# Designing a nanobody against a Staphylococcus sporulation control protein

Target, sporulation control protein from Staphylococcus: MFEKLLSSFGVSNLKVDTKVKGDKLYISDELIGTVYIKGGATEEVIDKIELTLIERIENTDPTSDFQTLENEIDRFEIKELIKVGEKENYQQSFTFKVNTIDLKHRPKKLILKTHVYLASSIDNYDEDEIKVIYR

Starting nanobody, numbered sequentially along the chain: QVQLQESGGGLVQPGGSLRLSCAASGSTISDYIVGWYRQPPGKQREWVATITSDGSIIYADSVKGRFAISRDNAKNTVYLQMNDLKPEDTAVYYCNAKKRPDLSWGQGTQVTVSS

The two are predicted to dock like this:
Amino acid sequence: MFEKLLSSFGVSNLKVDTKVKGDKLYISDELIGTVYIKGGATEEVIDKIELTLIERIENTDPTSDFQTLENEIDRFEIKELIKVGEKENYQQSFTFKVNTIDLKHRPKKLILKTHVYLASSIDNYDEDEIKVIYR
Amino acid sequence: QVQLQESGGGLVQPGGSLRLSCAASGSTISDYIVGWYRQPPGKQREWVATITSDGSIIYADSVKGRFAISRDNAKNTVYLQMNDLKPEDTAVYYCNAKKRPDLSWGQGTQVTVSS
């Protein structure tokens, strides 16, 4: 474990926390929020921030090796090179216009996965539960 | 998995220039995001410059305007041109290459800036 971390030279203390306004998705609306990034022990480069909206469901197929299935609803990318200094607070606002064609079965909640692509270390992730409001 | 070998380090006087090379084998370097890093004596490794697979480039503030990163796809090599070198640029310089999930580092090359 420690050897793997040391050999990568890629261990980062960078932290990611995504906040969605109201923690809700209204159908035909946008997810509006902010990705909060706290820099780690050294300056690092982010080359992409990716937001993926998924549905996580119980797998009812007794022949499958997987207990939970994930269905991707939509994806939003911010493809920019961003410098984040040591312990720097960085904020990235987003407006994620969600394609709702895969929501016709009307799930009540979704998961917003945040994936921060780091240039020289293990990538960083966050997940947030999003309540879906049908009008 | 890509293998990386740095070269081009050495002893140079202040104000001088060096070009470092990061030669890749085992994979095509242009598929990777490639960075240069340096570890000054007694300090943590610090980021210097990055070039992405699509050719976007970003520099640390301490080297901007003096250093230039570039890629030669025919030679499968990434370079760091270092101009106007200062004693504080003295460090072991490393390159790395990342293509998820793979992250590879070179062995490092010593750069010493001293009169």
């Amino acid at each position: 474990m420690f050897e793997k971390l040391l050999s990568s030279f890629g261990v980062s203390n960078l932290k990611v926390d995504t906040k969605v306004k109201g923690d809700k998705l209204y159908i035909s609306d946008e997810l509006i929020g902010t990705v909060y990034i706290k820099g780690g022990a050294t300056e690092e480069v982010i080359d992409k921030i990716e937001l993926t909206l998924i549905e996580r469901i119980e797998n009812t197929d007794p022949t499958s090796d997987f207990q939970t299935l994930e269905n991707e609803i939509d994806r939003f990318e911010i493809k920019e090179l961003i410098k984040v200094g040591e312990k720097e607070n960085y904020q990235q606002s987003f407006t994620f216009k969600v394609n709702t064609i895969d929501l016709k079965h009307r799930p009540k909640k979704l998961i917003l996965k945040t994936h921060v692509y780091l240039a020289s270390s293990i990538d960083n992730y966050d997940e947030d539960e999003i309540k879906v409001i049908y009008r | 998995q890509v293998q990386l070998q740095e070269s081009g380090g050495g002893l140079v006087q202040p104000g001088g220039s060096l070009r470092l090379s990061c030669a890749a084998s085992g994979s095509t370097i242009s598929d990777y995001i490639v960075g240069w890093y340096r570890q000054p004596p007694g300090k943590q490794r610090e980021w210097v410059a990055t070039i992405t697979s699509d050719g976007s480039i970003i520099y640390a503030d301490s080297v901007k305007g003096r250093f230039a990163i570039s890629r030669d796809n025919a030679k499968n090599t990434v370079y760091l041109q270092m101009n106007d070198l200062k004693p504080e640029d003295t460090a072991v310089y490393y390159c790395n290459a990342k293509k998820r999930p793979d992250l590879s580092w070179g062995q490092g090359t010593q750069v010493t800036v001293s009169s």

All structures and binding outcomes here are computed predictions, and none has been measured.

## Candidate 1

Is the nanobody with K98→T a poorer binder than the starting design, the current lead?

Prediction: Yes, far poorer. In CDR3, K98 forms a salt bridge with target D123 and hydrogen-bonds to the target backbone at L118 and S121. The variant cannot be placed reliably, probably because threonine lacks the reach and charge for these bonds.

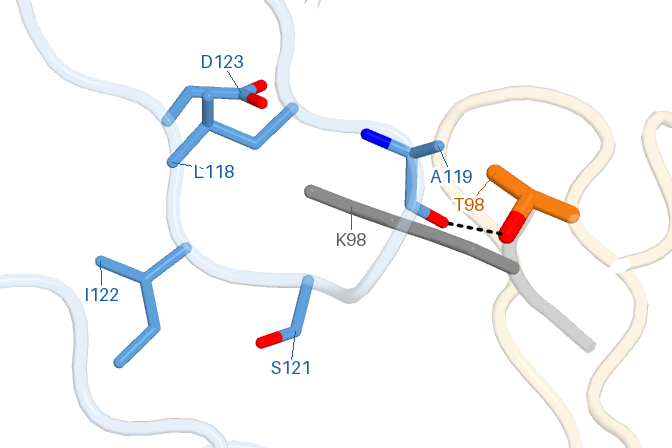
K98→T near target L118, S121 and D123, with the old side chain gray, the new one orange and target residues blue. Throughout, dashed lines are the polar contacts of just the one model drawn; the text goes by what most predictions agree on, which may be fewer bonds.

## Candidate 2

If we introduce I58→D, should the binder improve?

Prediction: No, expect a large decline. I58, in CDR2, rests against target V45, L81 and K83. With aspartate, no dependable complex emerges, suggesting that this largely nonpolar patch disfavors a short, charged side chain.

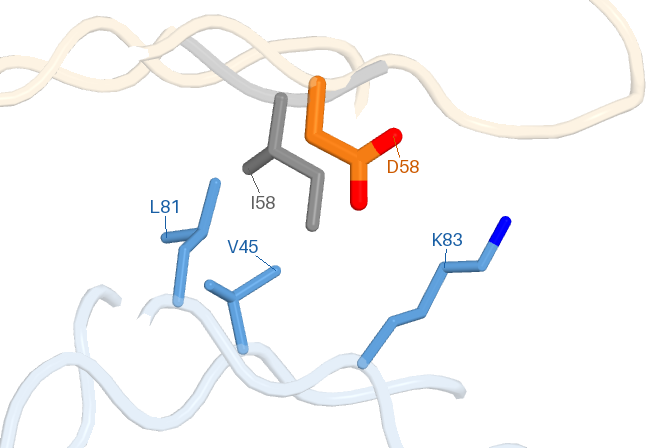
I58→D beside target V45, L81 and K83.

## Candidate 3

Will the target be bound less tightly after I58→L/L103→F?

Prediction: Yes, less tightly. The replacements reshape the side chains meeting the target's L81 patch and, from CDR3, target S120. Both stay hydrophobic, yet the binding geometry becomes uncertain. Shape may matter, though the two effects are not separated here.

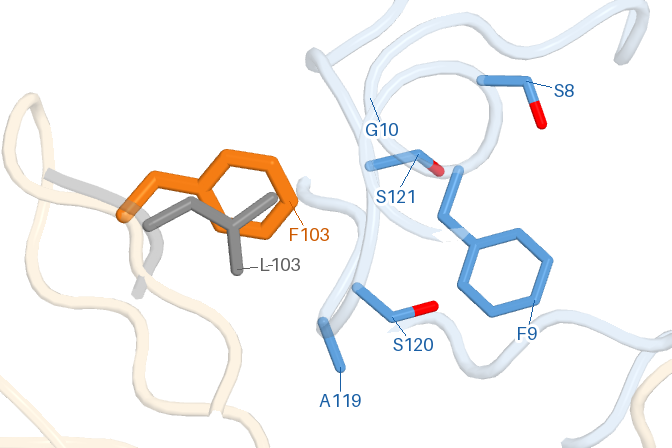
L103→F near target A119, S120 and S121.

## Candidate 4

How does the Y59→A variant bind compared with the current lead?

Prediction: About as tightly. Y59, in CDR2, only grazes target K83, so its ring seems dispensable. A59 makes a backbone hydrogen bond to that lysine, while binder S56 loses contact with target L81. The starting design remains the lead.

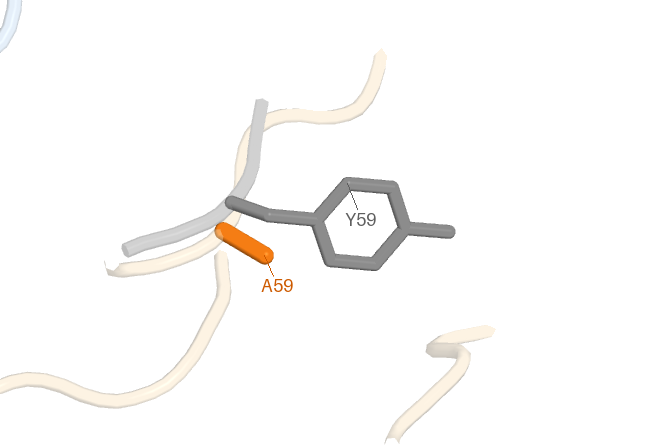
Y59→A, with no target residue close enough to draw.

## Candidate 5

Is the S56→R variant a poorer binder than the current lead?

Prediction: No, it is better and becomes the lead. In CDR2, S56 simply touches target L81. Arginine lies against target K79 and L81, and reaches target D47 with a salt bridge and a hydrogen bond to its backbone. Its long stem and positive tip appear to suit a nonpolar surface bordered by an acid.

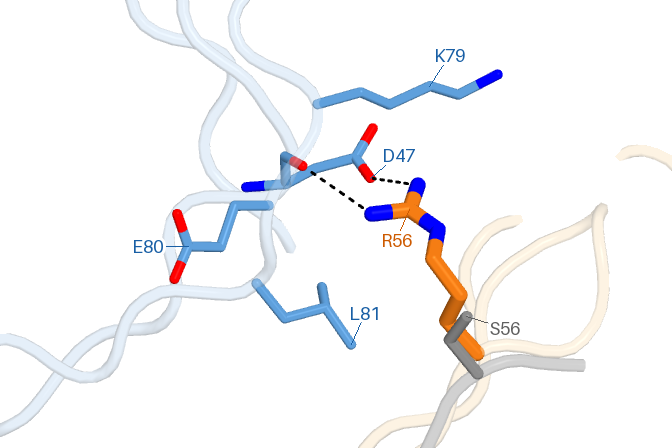
S56→R among target D47, K79 and L81.

## Candidate 6

Should we expect I58→V to improve the binder?

Prediction: No, expect a decline. Valine still meets target V45, L81 and K83, and binder Y59 gains a backbone hydrogen bond to K83. However, binder R56 loses its salt bridge with target D47, so the smaller side chain may shift how CDR2 sits.

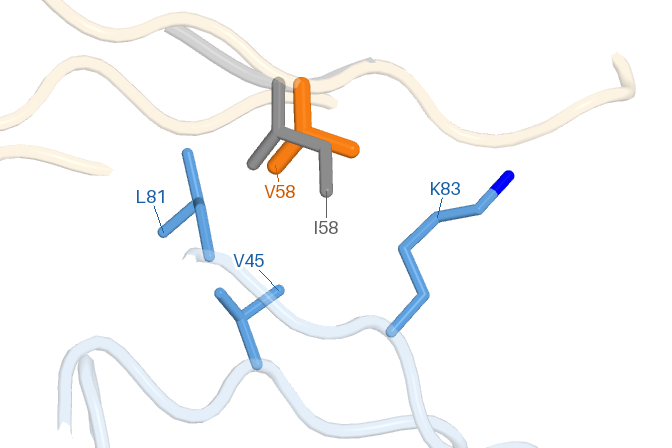
I58→V beside target V45, L81 and K83.

## Candidate 7

Will the target be held less tightly after T50→W?

Prediction: Yes, far less tightly. T50, in CDR2, lies just within reach of target V45 and A119. Tryptophan yields no trustworthy arrangement, probably because its rings need more room than this gap offers.

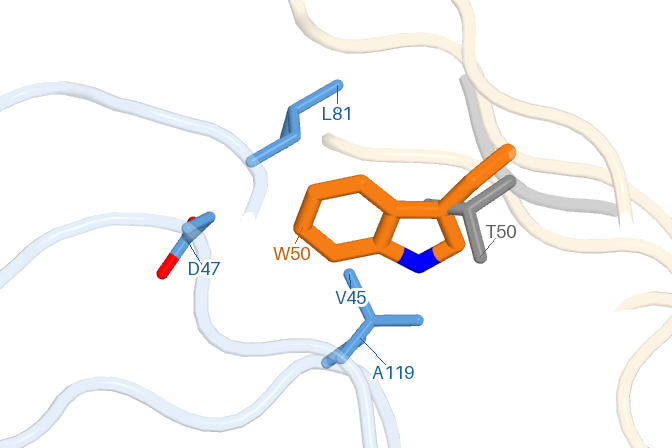
T50→W near target V45, D47, L81 and A119.

## Candidate 8

How does the D54→E variant compare with the current lead?

Prediction: It binds much the same and is not kept. D54, in CDR2, forms a salt bridge with target K79, whereas glutamate finds no lasting partner. Binder R56 also loses contact with K79, and binder K64 nears the like-charged target K83. These changes cost surprisingly little, suggesting that the bridge is not essential.

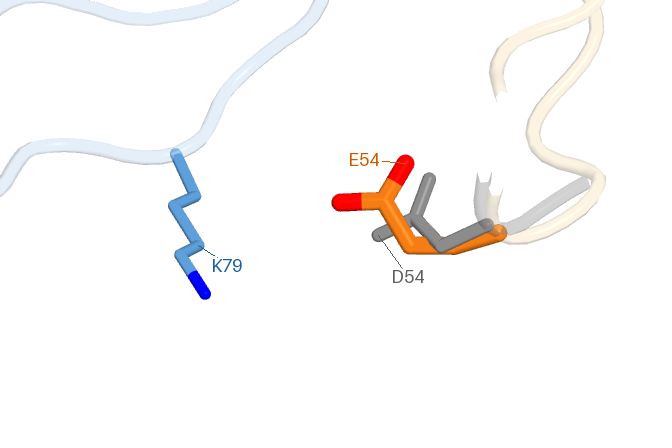
D54→E beside target K79.

## Candidate 9

Is the N96→D/L103→F variant a poorer binder than the current lead?

Prediction: No, it is about equivalent, and the lead stands. In CDR3, D96 turns a faint contact with target S120 into a hydrogen bond, and F103 leans on S120 as leucine does. Binder K98 loses contact with target A119, perhaps offsetting any gain. Tolerance of F103 here hints that I58→L is the liability in candidate 3.

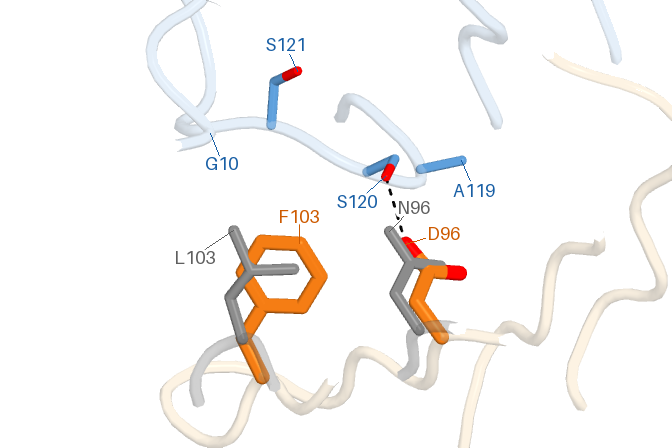
N96→D/L103→F near target A119, S120 and S121.

## Candidate 10

If we introduce R56→L/R100→K, should binding improve?

Prediction: No, expect a steep decline. In the lead, R56 bonds to target D47 and R100, in CDR3, rests on target H115. The variant has no convincing placement. Leucine's inability to form a salt bridge is a plausible cause, but either replacement could contribute.

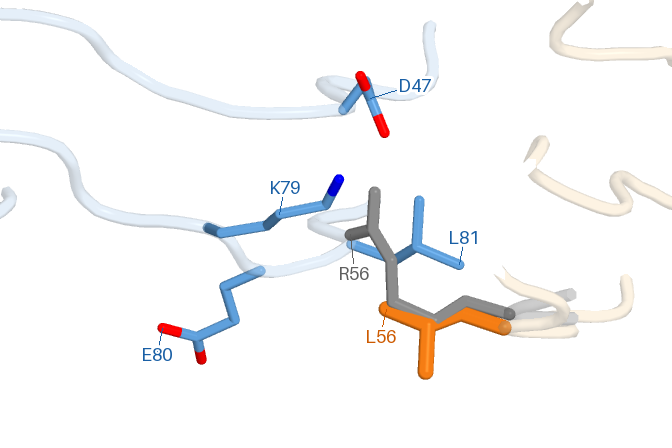
R56→L among target D47, K79 and L81.

## Candidate 11

Will the target be bound less tightly after T52→S/I57→T?

Prediction: No, more tightly, and both replacements join R56 in the lead. These CDR2 positions keep their contacts: 52 rests on target L81, and 57 only brushes it. Elsewhere, binder T50 gains contact with target V45, binder I58 trades V45 for target I82, and binder K98 settles against target L118. A subtle reseating may explain the gain, which cannot be assigned to either replacement alone.

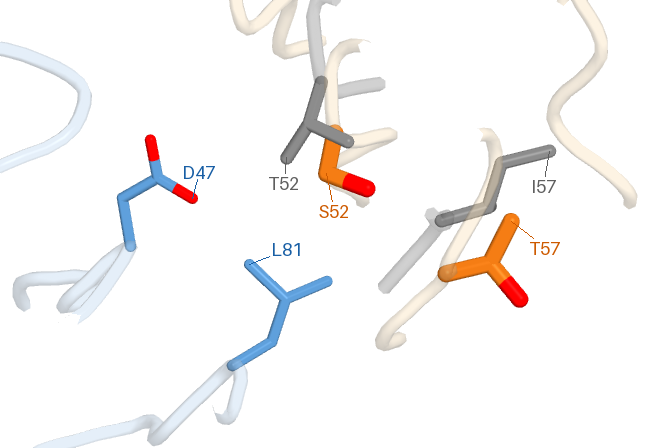
T52→S/I57→T near target D47 and L81.

## Candidate 12

How does the I33→A variant bind relative to the current lead?

Prediction: Far more weakly. I33, in CDR1, sits against target D47 and A119, while alanine scarcely reaches D47. Removing that nonpolar bulk probably leaves a gap in the interface.

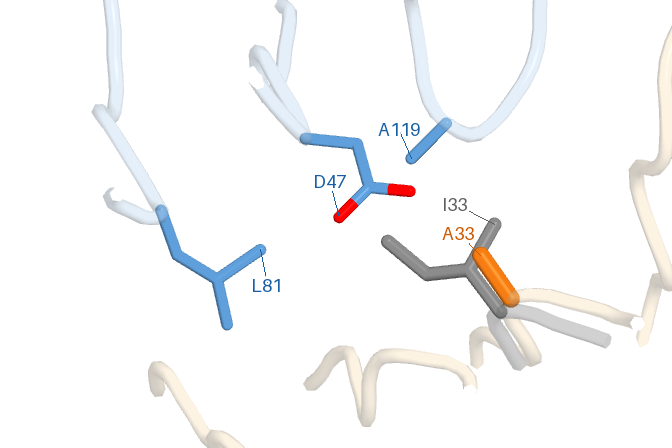
I33→A near target D47, L81 and A119.

## Candidate 13

Is the N96→L/L103→K variant a poorer binder than the current lead?

Prediction: Yes, poorer. N96 only skims target A119 and S120, whereas L96 presses on S120. K103 exchanges leucine's packing for a hydrogen bond to that serine's backbone. Binder K98 also gains contact with S120, but the binder's framework W47 loses target E43. These mixed changes do not clearly explain the decline.

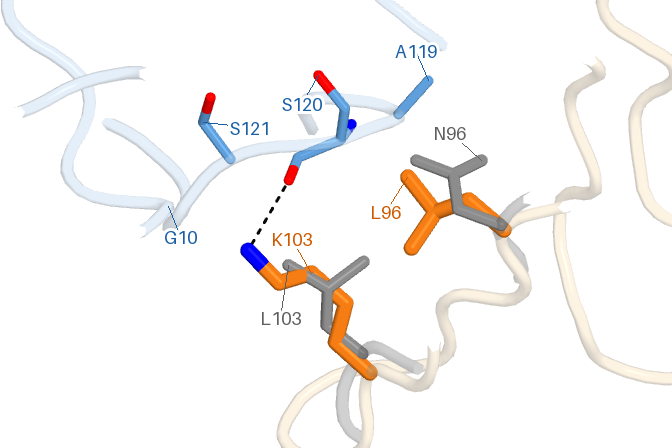
N96→L/L103→K near target A119, S120 and S121.

## Candidate 14

Should we expect an improvement from I33→E/I58→E?

Prediction: No, expect a large decline. The isoleucines cover target D47 and A119, and target L81, I82 and K83, respectively. With glutamates, the complex cannot be modelled confidently. Lost hydrophobic packing and repulsion between binder E33 and target D47 could both contribute.

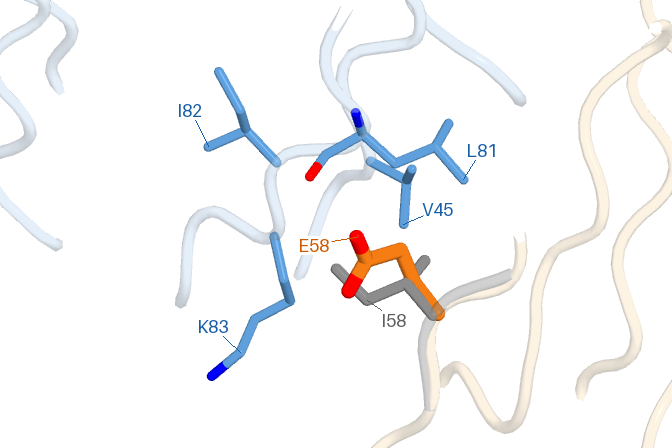
I58→E laid onto the earlier design's pose, beside target V45, L81, I82 and K83.

## Candidate 15

Will the target be held less tightly after S52→R/L103→V?

Prediction: Yes, far less tightly. In the lead, S52 meets target L81 and L103 meets target S120, but the variant finds no reliable fit. Arginine may crowd a site that accepts serine or threonine, and valine may fall short of S120.

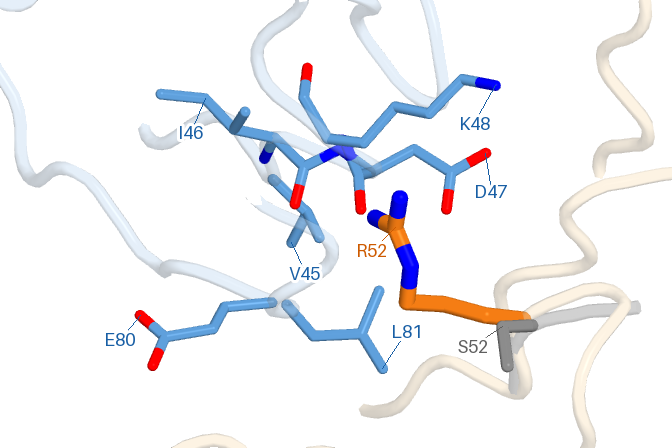
S52→R laid onto the earlier design's pose, near target D47, K48 and L81.

## Candidate 16

How does the I33→M/N96→Y variant bind compared with the current lead?

Prediction: Much more weakly. I33 lies against target D47 and A119, with binder N96 at the fringe of target A119 and S120. The variant's orientation is uncertain. Methionine may miss isoleucine's branched fit, or tyrosine may be too bulky.

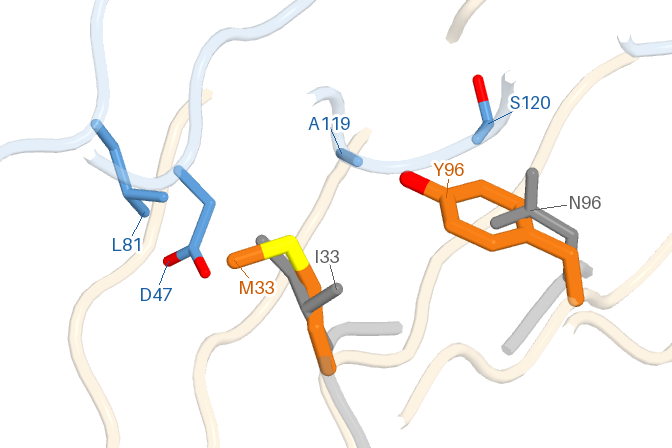
I33→M/N96→Y near target D47, A119 and S120.

## Candidate 17

Is the R100→G variant a poorer binder than the current lead?

Prediction: No, it is better and becomes the lead. R100 touches target H115 and forms a salt bridge with target D123, while glycine makes no persistent contact. The contacts do not explain the gain, although glycine might let CDR3 adopt a more comfortable shape.

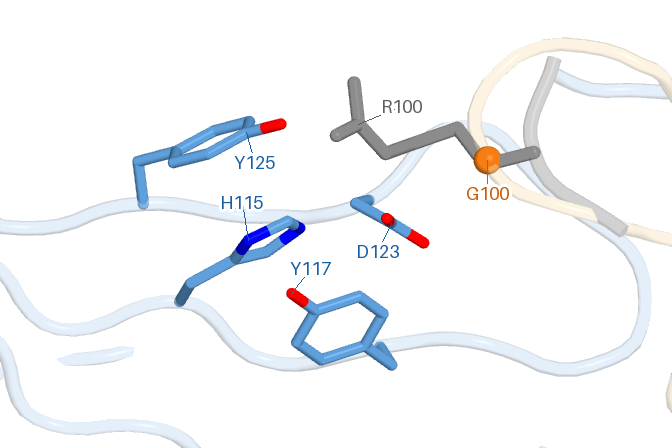
R100→G near target H115, Y117 and D123.

## The resulting design

The best design carries T52→S/S56→R/I57→T/R100→G. It is predicted to bind far better than the start, with moderate confidence in the modelled interface.

Its sequence: QVQLQESGGGLVQPGGSLRLSCAASGSTISDYIVGWYRQPPGKQREWVATISSDGRTIYADSVKGRFAISRDNAKNTVYLQMNDLKPEDTAVYYCNAKKGPDLSWGQGTQVTVSS

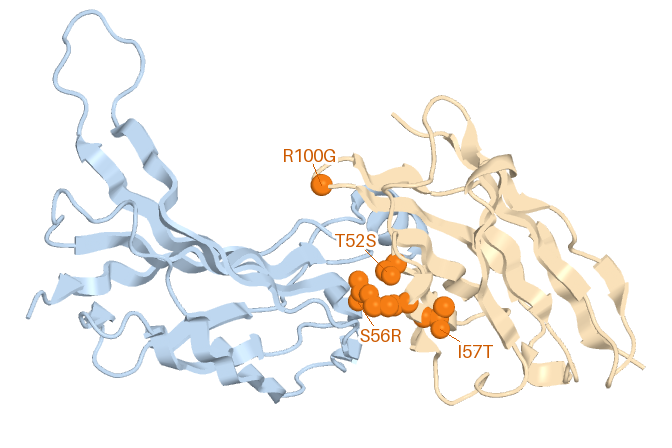
The final complex, with the target pale blue, the binder pale orange and side chains that differ from the start as orange spheres.

## What this target wants from a binder

The predictions favor a closely fitted hydrophobic center: binder I33 against target D47 and A119, and binder I58 against target L81 to K83. Even valine falls short at 58. The binder's framework Y37 and W47 add aromatic contacts, though neither is varied here.

They also favor long, positive side chains in specific places, with binder K98 reaching target D123 and nearby backbone, and binder R56 reaching target D47. Other salt bridges seem dispensable: losing that of binder D54 changes little, and glycine outperforms arginine at 100.

Around these anchors, the predictions favor modest side chains at binder positions 50 and 52, with S52 and T57 supported only as a pair. They argue against shortening I33 or K98, putting an acid on the target's nonpolar patch, or forcing bulk into position 50. Candidates that add hydrogen bonds to target S120 show no predicted benefit.